Student: The target is YuzD, a putative disulfide oxidoreductase from Bacillus subtilis. Its site spans helices and neighbouring loops, and the binder is an antibody Fv, numbered sequentially along each chain.

Target: MMKPVMLSVYGAENVCASCVNMPTAKDTYEWLEAALKRKYPNQPFEMQYIDIHEPPDNEHAKELAEKIRNDEYFYPLVLVEDKIVGEGNPKLKDVYEEMEKHGYTENR

Starting Fv: VH: QVQLVQSGAEVKKPGASVKVSCKAFGYDFLDYFMHWVRQAPGQGLEWVGWINPITGKKNYAQKFQGRVTMTRDTSISTAYMELSRLRSDDTAVYYCARSEGSGFSFDIWGQGTMVTVSS VL: DIQMTQSPSSVSASVGDRVTIACRASESIRNYLNWYQQRPGKAPQLLIYAVDKLDSGVPSRFSGSGSGTDFTLTINSLQPEDFATYYCQQGHSGPVTFGGGTKLEIK

Predicted complex (target, then binder):
């Protein structure tokens, strides 16, 4: 059986005036988690939320958080493993395609 | 066969409230945010807000804050928009639309519900 | 709020003509620009998302281009069913905003 993939959602708590009326990073996290659990109900996956102002102590997360803070990416930024699959609310089709490259199969 | 079907036209007096429904067919209602957009006669399009059907969280344009309430009933795949303290300049066609991918593209729209506010 | 300015506000053209419609954002919206067609008495329909990606079932005579603040919708070989109003829309920053529309009239 496959190893659980890690999905990462990078964002910040609603501290940005220009972010008014956009889904928050937590909205995106909750939405993705629920959608993936419905799509792959018996195939576990991991999720993490990464605050761009307090990234975990690893170089990849620190570099990506800095790029987001420097407006190189629009957030919330969504990854499946190390591959970016969306900025903001990702298109579920793109997330599903990447999950299926990792061996996930719908309706199992 | 993906479609959004809205409730019928409404005629209201100033000060009343209206509640418009939007029922989803042919897709998983929980996979897409639902938006409401209105269009006054002869005018352009104005975004009202969104609701996350999974959590029930909502976000409204500031112009409507305090007068609009968006809800949903996941058991019947239906979203609702209620607008209170109606005034004549709320006369418009109200559309529901689901958002498509990042950047809020609206790939499926309801047929629209005409709300007329007149004395 | 990001203002979306469309030009022209209306255009008359003949079947078979090539038509271009411009849309300008008041600040960068990167590639979060969508185009809609609205026929009289009907709901808007998505034509193009992410600047240049055709929605499913949209004829290839429609195309989009641009980036940042300046965007263009092009209709090649205009058909009678293309008689409608066209809107651009940004989904980059809240609130969501639409252009004022361009009415395309067939002569």
């Amino acid at each position: 059986m496959m190893k659980p993939v890690m999905l990462s959602v990078y964002g910040a708590e609603n501290v940005c005036a220009s972010c008014v009326n956009m889904p928050t990073a937590k909205d995106t996290y909750e939405w993705l988690e629920a959608a993936l659990k419905r799509k792959y109900p018996n195939q576990p996956f991991e999720m993490q939320y990464i605050d761009i102002h307090e990234p975990p102590d690893n170089e990849h997360a620190k570099e990506l958080a800095e790029k987001i803070r420097n407006d190189e990416y629009f957030y919330p930024l969504v990854l499946v493993e190390d591959k970016i699959v969306g900025e903001g609310n990702p298109k579920l089709k793109d997330v599903y395609e990447e999950m299926e490259k990792h061996g996930y199969t719908e309706n199992r | 066969q993906v479609q959004l079907v809205q409730s019928g036209a409404e005629v209201k007096k100033p000060g009343a409230s209206v509640k418009v429904s939007c029922k989803a067919f042919g897709y998983d209602f929980l996979d897409y945010f639902m938006h409401w957009v209105r269009q006054a006669p002869g005018q352009g399009l104005e975004w009202v807000g969104w609701i996350n059907p999974i959590t029930g969280k909502k976000n409204y344009a500031q112009k409507f804050q305090g007068r609009v309430t968006m809800t949903r009933d996941t058991s019947i795949s239906t979203a609702y928009m209620e607008l209170s303290r109606l005034r004549s300049d709320d006369t418009a066609v109200y559309y529901c639309a689901r958002s498509e991918g990042s950047g809020f593209s609206f790939d499926i729209w309801g047929q629209g519900t005409m709300v007329t506010v007149s004395s | 709020d990001i203002q979306m300015t469309q030009s022209p506000s209306s255009v008359s053209a003949s079947v078979g003509d090539r038509v271009t419609i411009a849309c300008r954002a008041s600040e960068s919206i990167r590639n979060y620009l969508n185009w809609y067609q609205q026929r009289p008495g009907k709901a808007p329909q998505l034509l193009i998302y992410a600047v240049d990606k055709l929605d499913s079932g949209v004829p290839s005579r429609f195309s989009g281009s641009g980036s940042g603040t300046d965007f263009t919708l092009t209709i090649n070989s205009l058909q009678p069913e293309d008689f409608a109003t066209y809107y651009c829309q940004q989904g980059h920053s809240g609130p969501v905003t639409f252009g004022g529309g361009t009415k395309l009239e067939i002569k």

Tutor: Every structure and binding effect we discuss is inferred by computation, not observed.

Student: The first step changes heavy-chain glycine 101 to methionine and phenylalanine 104 to isoleucine. The glycine grazes target Pro90, while the phenylalanine rests against target Met22 and Pro23. What happens?

Tutor: Predicted affinity holds level, so the start remains our template, the best design so far. Met101 reaches target Trp31, but Ile104 keeps only Pro23. A gain and a loss may cancel.

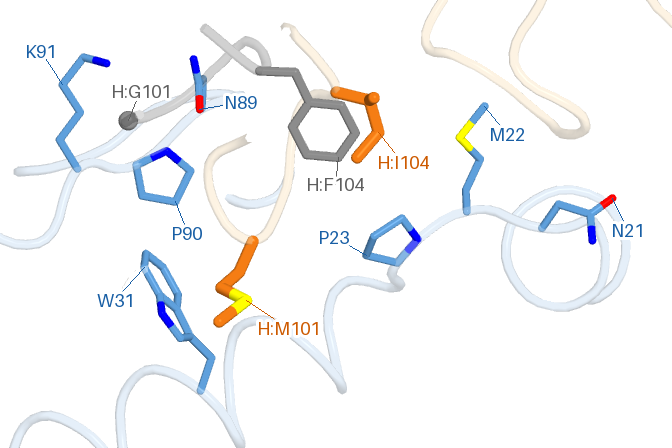
Heavy-chain glycine 101 to methionine and phenylalanine 104 to isoleucine, with old side chains gray, new ones orange, and target residues including Met22, Pro23 and Trp31 blue. Each close-up shows one of several predicted models, with close polar atoms joined by dashes; the text counts only contacts that most of the models share.

Student: What about light-chain arginine 30 to methionine? The arginine touches target Phe74 and hydrogen-bonds to the target's Asp71 backbone.

Tutor: The modelled interaction is about as strong, and the template stays. Methionine keeps Phe74 without the hydrogen bond, suggesting that bond adds little.

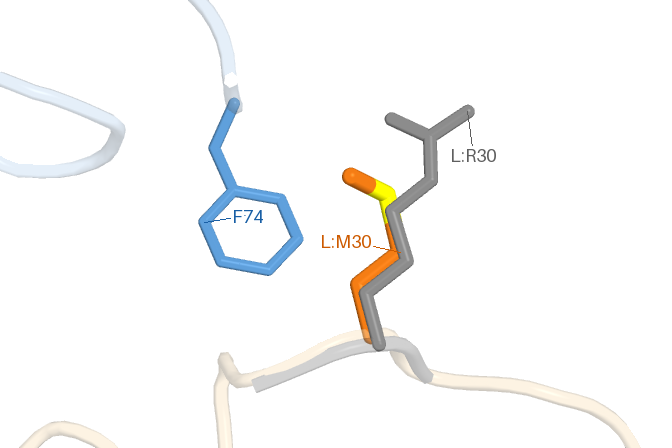
Light-chain arginine 30 to methionine beside target Phe74.

Student: Next come heavy-chain aspartate 31 to glutamate and glycine 101 to methionine. The aspartate salt-bridges target Arg38 and touches target Leu92; the glycine skims Pro90.

Tutor: This pair is predicted to stabilize the complex and enters the template. Glu31 gives up the salt bridge, keeps Leu92 and hydrogen-bonds to target Tyr96. Met101 lies against target Pro23, Asp27, Thr28, Trp31 and Asn89. Longer reach and better filling may both contribute, but their effects cannot be separated.

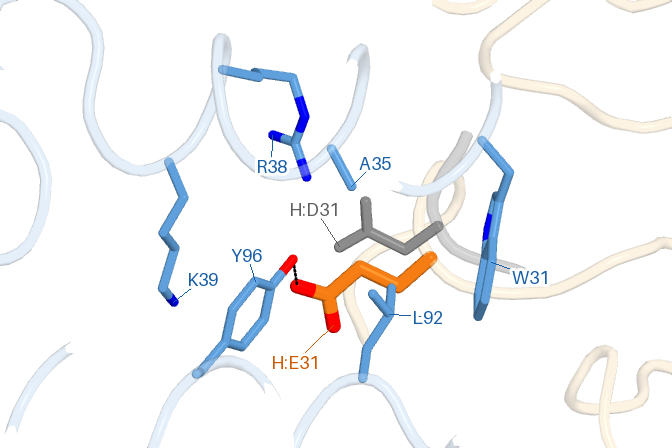
Heavy-chain aspartate 31 to glutamate near target Arg38, Leu92 and Tyr96.

Student: And heavy-chain lysine 57 to serine? The lysine forms a salt bridge with target Asp27.

Tutor: Predicted affinity hardly moves, so lysine stays. Serine only brushes Asp27. The bridge seems dispensable, perhaps because water competes for those charges.

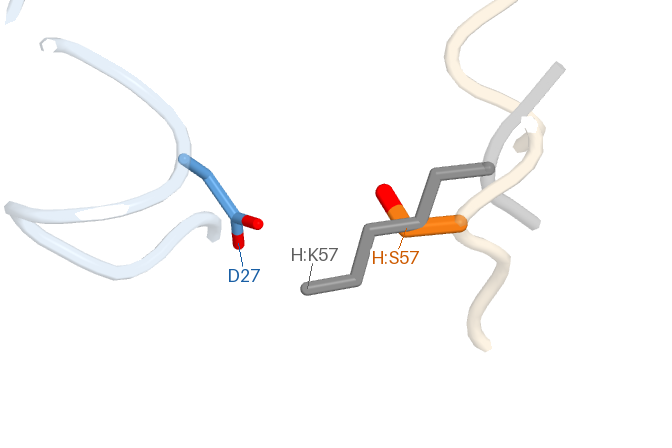
Heavy-chain lysine 57 to serine beside target Asp27.

Student: Then heavy-chain serine 102 to lysine? The serine touches target Asn89 and hydrogen-bonds to its backbone.

Tutor: That is expected to help slightly, and it is carried forward. Lysine retains those contacts and also bonds to the backbone of target Glu87, probably thanks to its length.

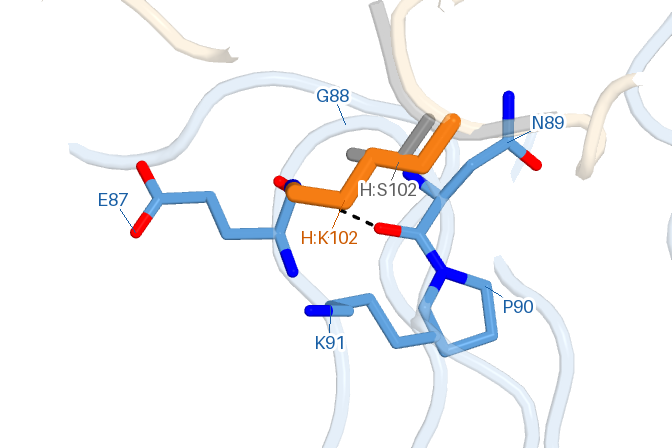
Heavy-chain serine 102 to lysine near target Glu87 and Asn89.

Student: Now heavy-chain glutamate 31 to phenylalanine, with light-chain glycine 94 to valine. The glutamate contacts target Leu92 and Tyr96, and the glycine shares a backbone hydrogen bond with target Val20.

Tutor: The modelled interaction gets weaker, so neither is kept. The pose shifts: Phe31 moves against target Ala34, Ala35 and Arg38, Val94 meets target Met22, and heavy-chain Trp47 and Trp50 lose interactions with target Asn21. Either bulkier side chain could be displacing the binder.

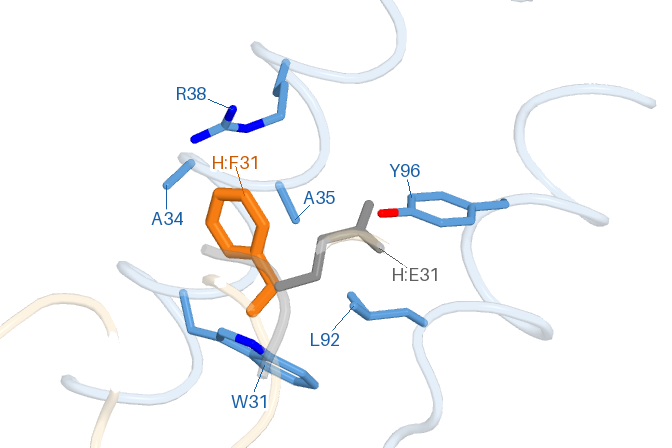
Heavy-chain glutamate 31 to phenylalanine among target Ala34, Ala35, Arg38 and Tyr96.

Student: How does light-chain histidine 92 to tyrosine fare? The histidine has faint contact with target Met22 and Phe74.

Tutor: It is expected to be neutral, leaving the template alone. Tyrosine settles against Phe74, while light-chain Ser93 loses target Ser18, possibly an even trade.

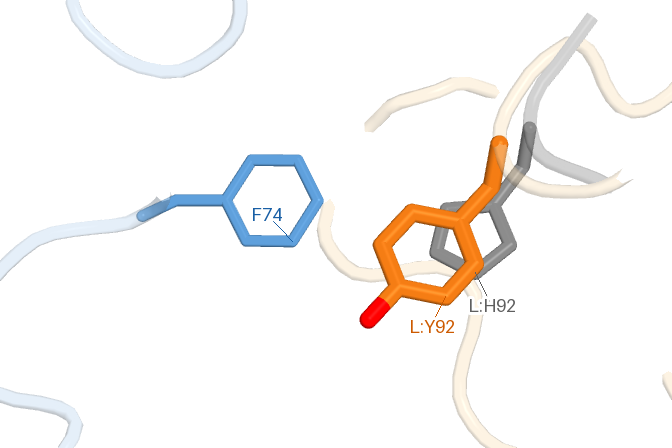
Light-chain histidine 92 to tyrosine beside target Phe74.

Student: What of heavy-chain lysine 102 to serine plus light-chain valine 96 to isoleucine? The lysine bonds to the target backbone at Glu87 and Asn89; the valine has no lasting contact.

Tutor: Predicted affinity is about the same, and the template stands. The Glu87 bond goes, but Ile96 grazes target Met22 and heavy-chain Glu100 gains a salt bridge to target Lys91. Lysine's advantage may be small enough to mask.

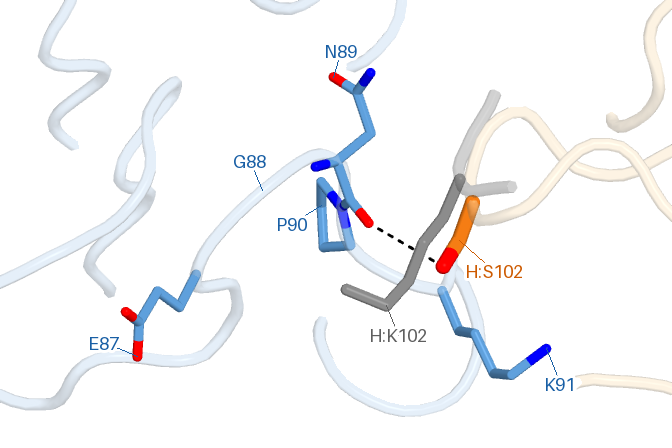
Heavy-chain lysine 102 to serine near target Glu87, Asn89 and Lys91.

Student: And light-chain serine 93 to alanine? The serine touches target Ser18 and hydrogen-bonds to its backbone.

Tutor: No real change is predicted, so serine remains. Alanine still touches Ser18, which suggests the hydroxyl is optional.

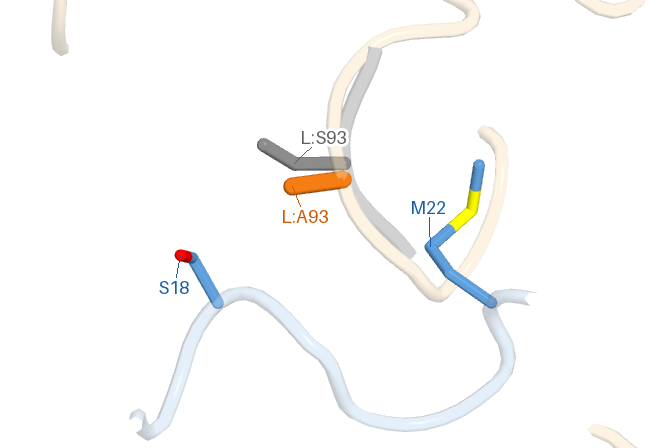
Light-chain serine 93 to alanine near target Ser18 and Met22.

Student: The next substitution is heavy-chain asparagine 52 to isoleucine. The asparagine makes no consistent contact with the target.

Tutor: Predicted affinity increases, and Ile52 joins the template. It only brushes target Trp31, while nearby heavy-chain Ile54 gains contact with target Arg38. A nonpolar residue may suit the aromatic neighbour or settle the binder's loop, but such sparse contacts do not fully explain the gain.

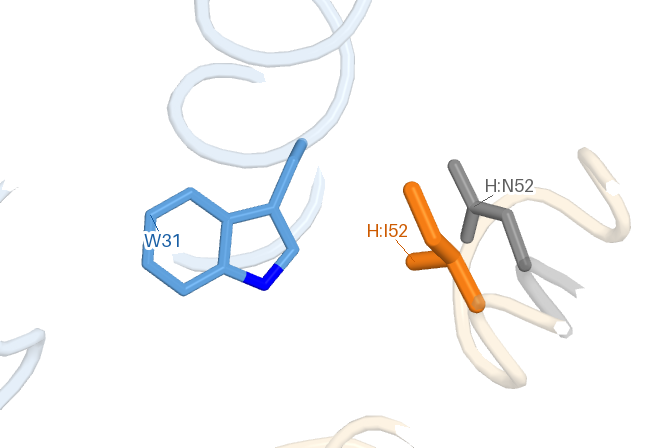
Heavy-chain asparagine 52 to isoleucine beside target Trp31.

Student: On this template, what does light-chain histidine 92 to tyrosine do? Here the histidine just skims target Met22.

Tutor: The modelled interaction is essentially unchanged, and histidine stays. Tyrosine again finds target Phe74, but heavy-chain Ile54 loses target Ala35 and Arg38. Extra contact with Phe74 seems to bring no net benefit.

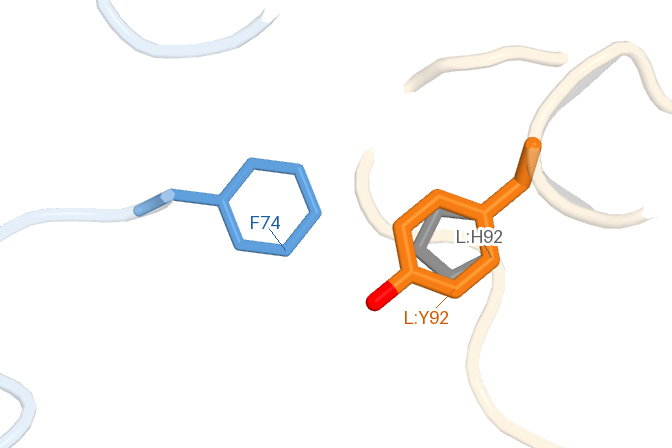
Light-chain histidine 92 to tyrosine next to target Phe74.

Student: Consider heavy-chain threonine 55 to arginine with methionine 101 to asparagine. The threonine lightly touches target Glu30, Trp31 and Ala34; the methionine sits among target Pro23, Thr28, Trp31 and Asn89.

Tutor: Together they are predicted to destabilize the complex, and both are dropped. Arg55 rests against Ala34. Asn101 keeps Trp31 and Asn89 but loses Pro23 and Thr28, and heavy-chain Lys102 loses its Asn89 bond. A short polar side chain probably fills this space poorly, though the arginine may share the blame.

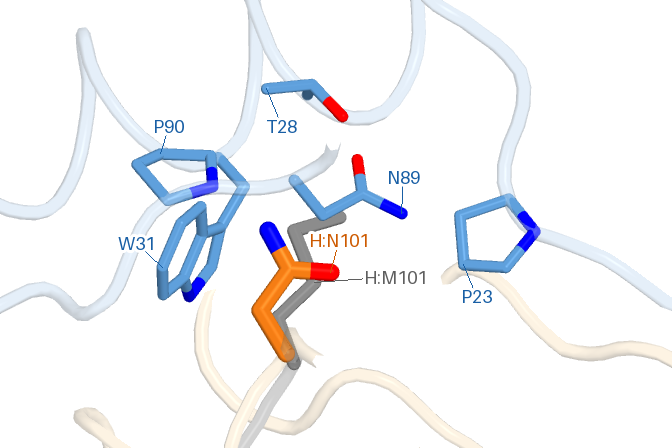
Heavy-chain methionine 101 to asparagine among target Pro23, Thr28, Trp31 and Asn89.

Student: What about light-chain aspartate 55 to glutamate? The aspartate has no regular partner on the target.

Tutor: It is expected neither to help nor to hurt, so the template holds. Glutamate finds no partner either, likely being too far away.

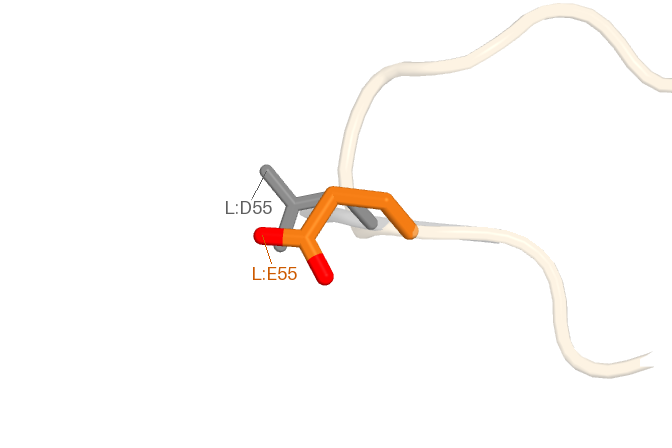
Light-chain aspartate 55 to glutamate, with no target residue close enough to show.

Student: And heavy-chain lysine 102 to serine combined with light-chain serine 93 to alanine? The lysine engages target Glu87, Asn89 and Lys91, and Ser93 touches target Ser18.

Tutor: Predicted affinity decreases slightly, and neither is adopted. Ala93 keeps Ser18, but Ser102 retains only the Asn89 backbone bond. Given the earlier single substitutions at both positions, losing lysine is the likelier cause. Heavy-chain Glu100 again bridges to Lys91, so that bridge does not reliably compensate.

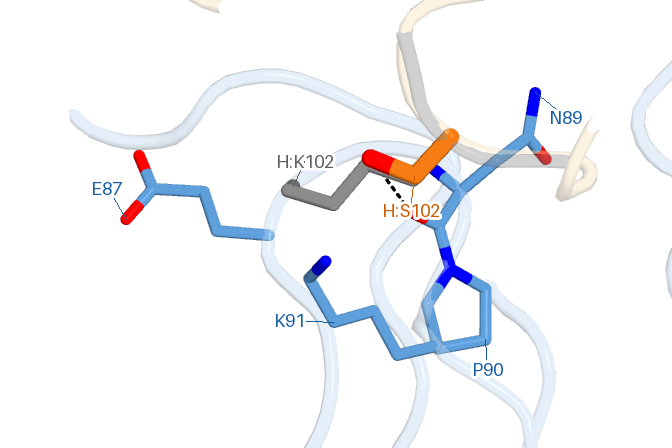
Heavy-chain lysine 102 to serine beside target Glu87, Asn89 and Lys91.

Student: How about heavy-chain methionine 101 to tyrosine? The methionine contacts target Pro23, Thr28, Trp31 and Asn89.

Tutor: The complex is predicted to be about equally stable, so methionine stays. Tyrosine covers the same residues and adds hydrogen bonds to Thr28, while heavy-chain Lys102 loses its Asn89 bond. Filling the space may matter more than which large side chain does it.

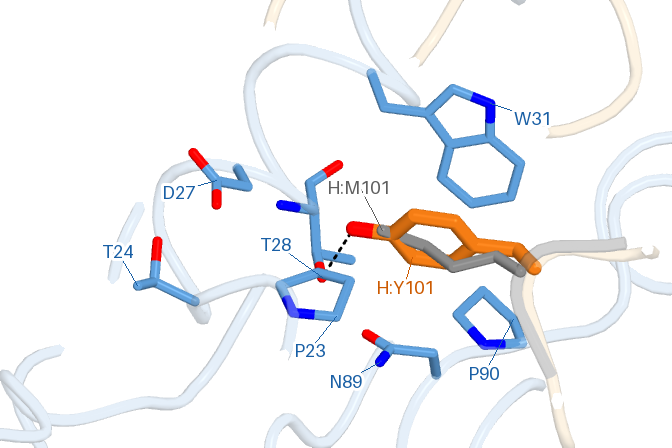
Heavy-chain methionine 101 to tyrosine among target Pro23, Thr28, Trp31 and Asn89.

Student: Which design ranks highest overall?

Tutor: The template with heavy-chain Glu31, Ile52, Met101 and Lys102, whose modelled interaction is far stronger than the start's.

Its sequence is: VH: QVQLVQSGAEVKKPGASVKVSCKAFGYDFLEYFMHWVRQAPGQGLEWVGWIIPITGKKNYAQKFQGRVTMTRDTSISTAYMELSRLRSDDTAVYYCARSEMKGFSFDIWGQGTMVTVSS VL: DIQMTQSPSSVSASVGDRVTIACRASESIRNYLNWYQQRPGKAPQLLIYAVDKLDSGVPSRFSGSGSGTDFTLTINSLQPEDFATYYCQQGHSGPVTFGGGTKLEIK

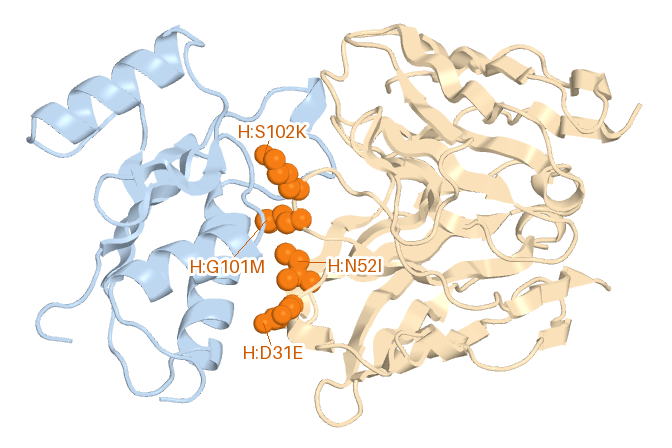
The whole final complex, with the target pale blue, the binder pale orange and side chains that differ from the start as orange spheres.

Student: So what does this target want from a binder?

Tutor: The predictions favor an interface carried mainly by heavy-chain residues. Position 101 suits a large side chain, methionine or tyrosine, against target Pro23, Thr28, Trp31 and Asn89. Its gain comes jointly with glutamate at 31, which reaches target Leu92 and Tyr96. Nonpolar isoleucine is favored at 52, and lysine at 102 offers a small edge, probably by reaching the target's Glu87 backbone.

Around these, the best model keeps heavy-chain Trp47, Trp50 and Asn59 at target Asn21, and heavy-chain Phe104 over target Met22 and Pro23. The predictions disfavor heavy-chain Phe31 with light-chain Val94, and heavy-chain Asn101 with Arg55. They are largely indifferent to the salt bridge from heavy-chain Lys57 and to the single light-chain substitutions at 30, 55, 92 and 93.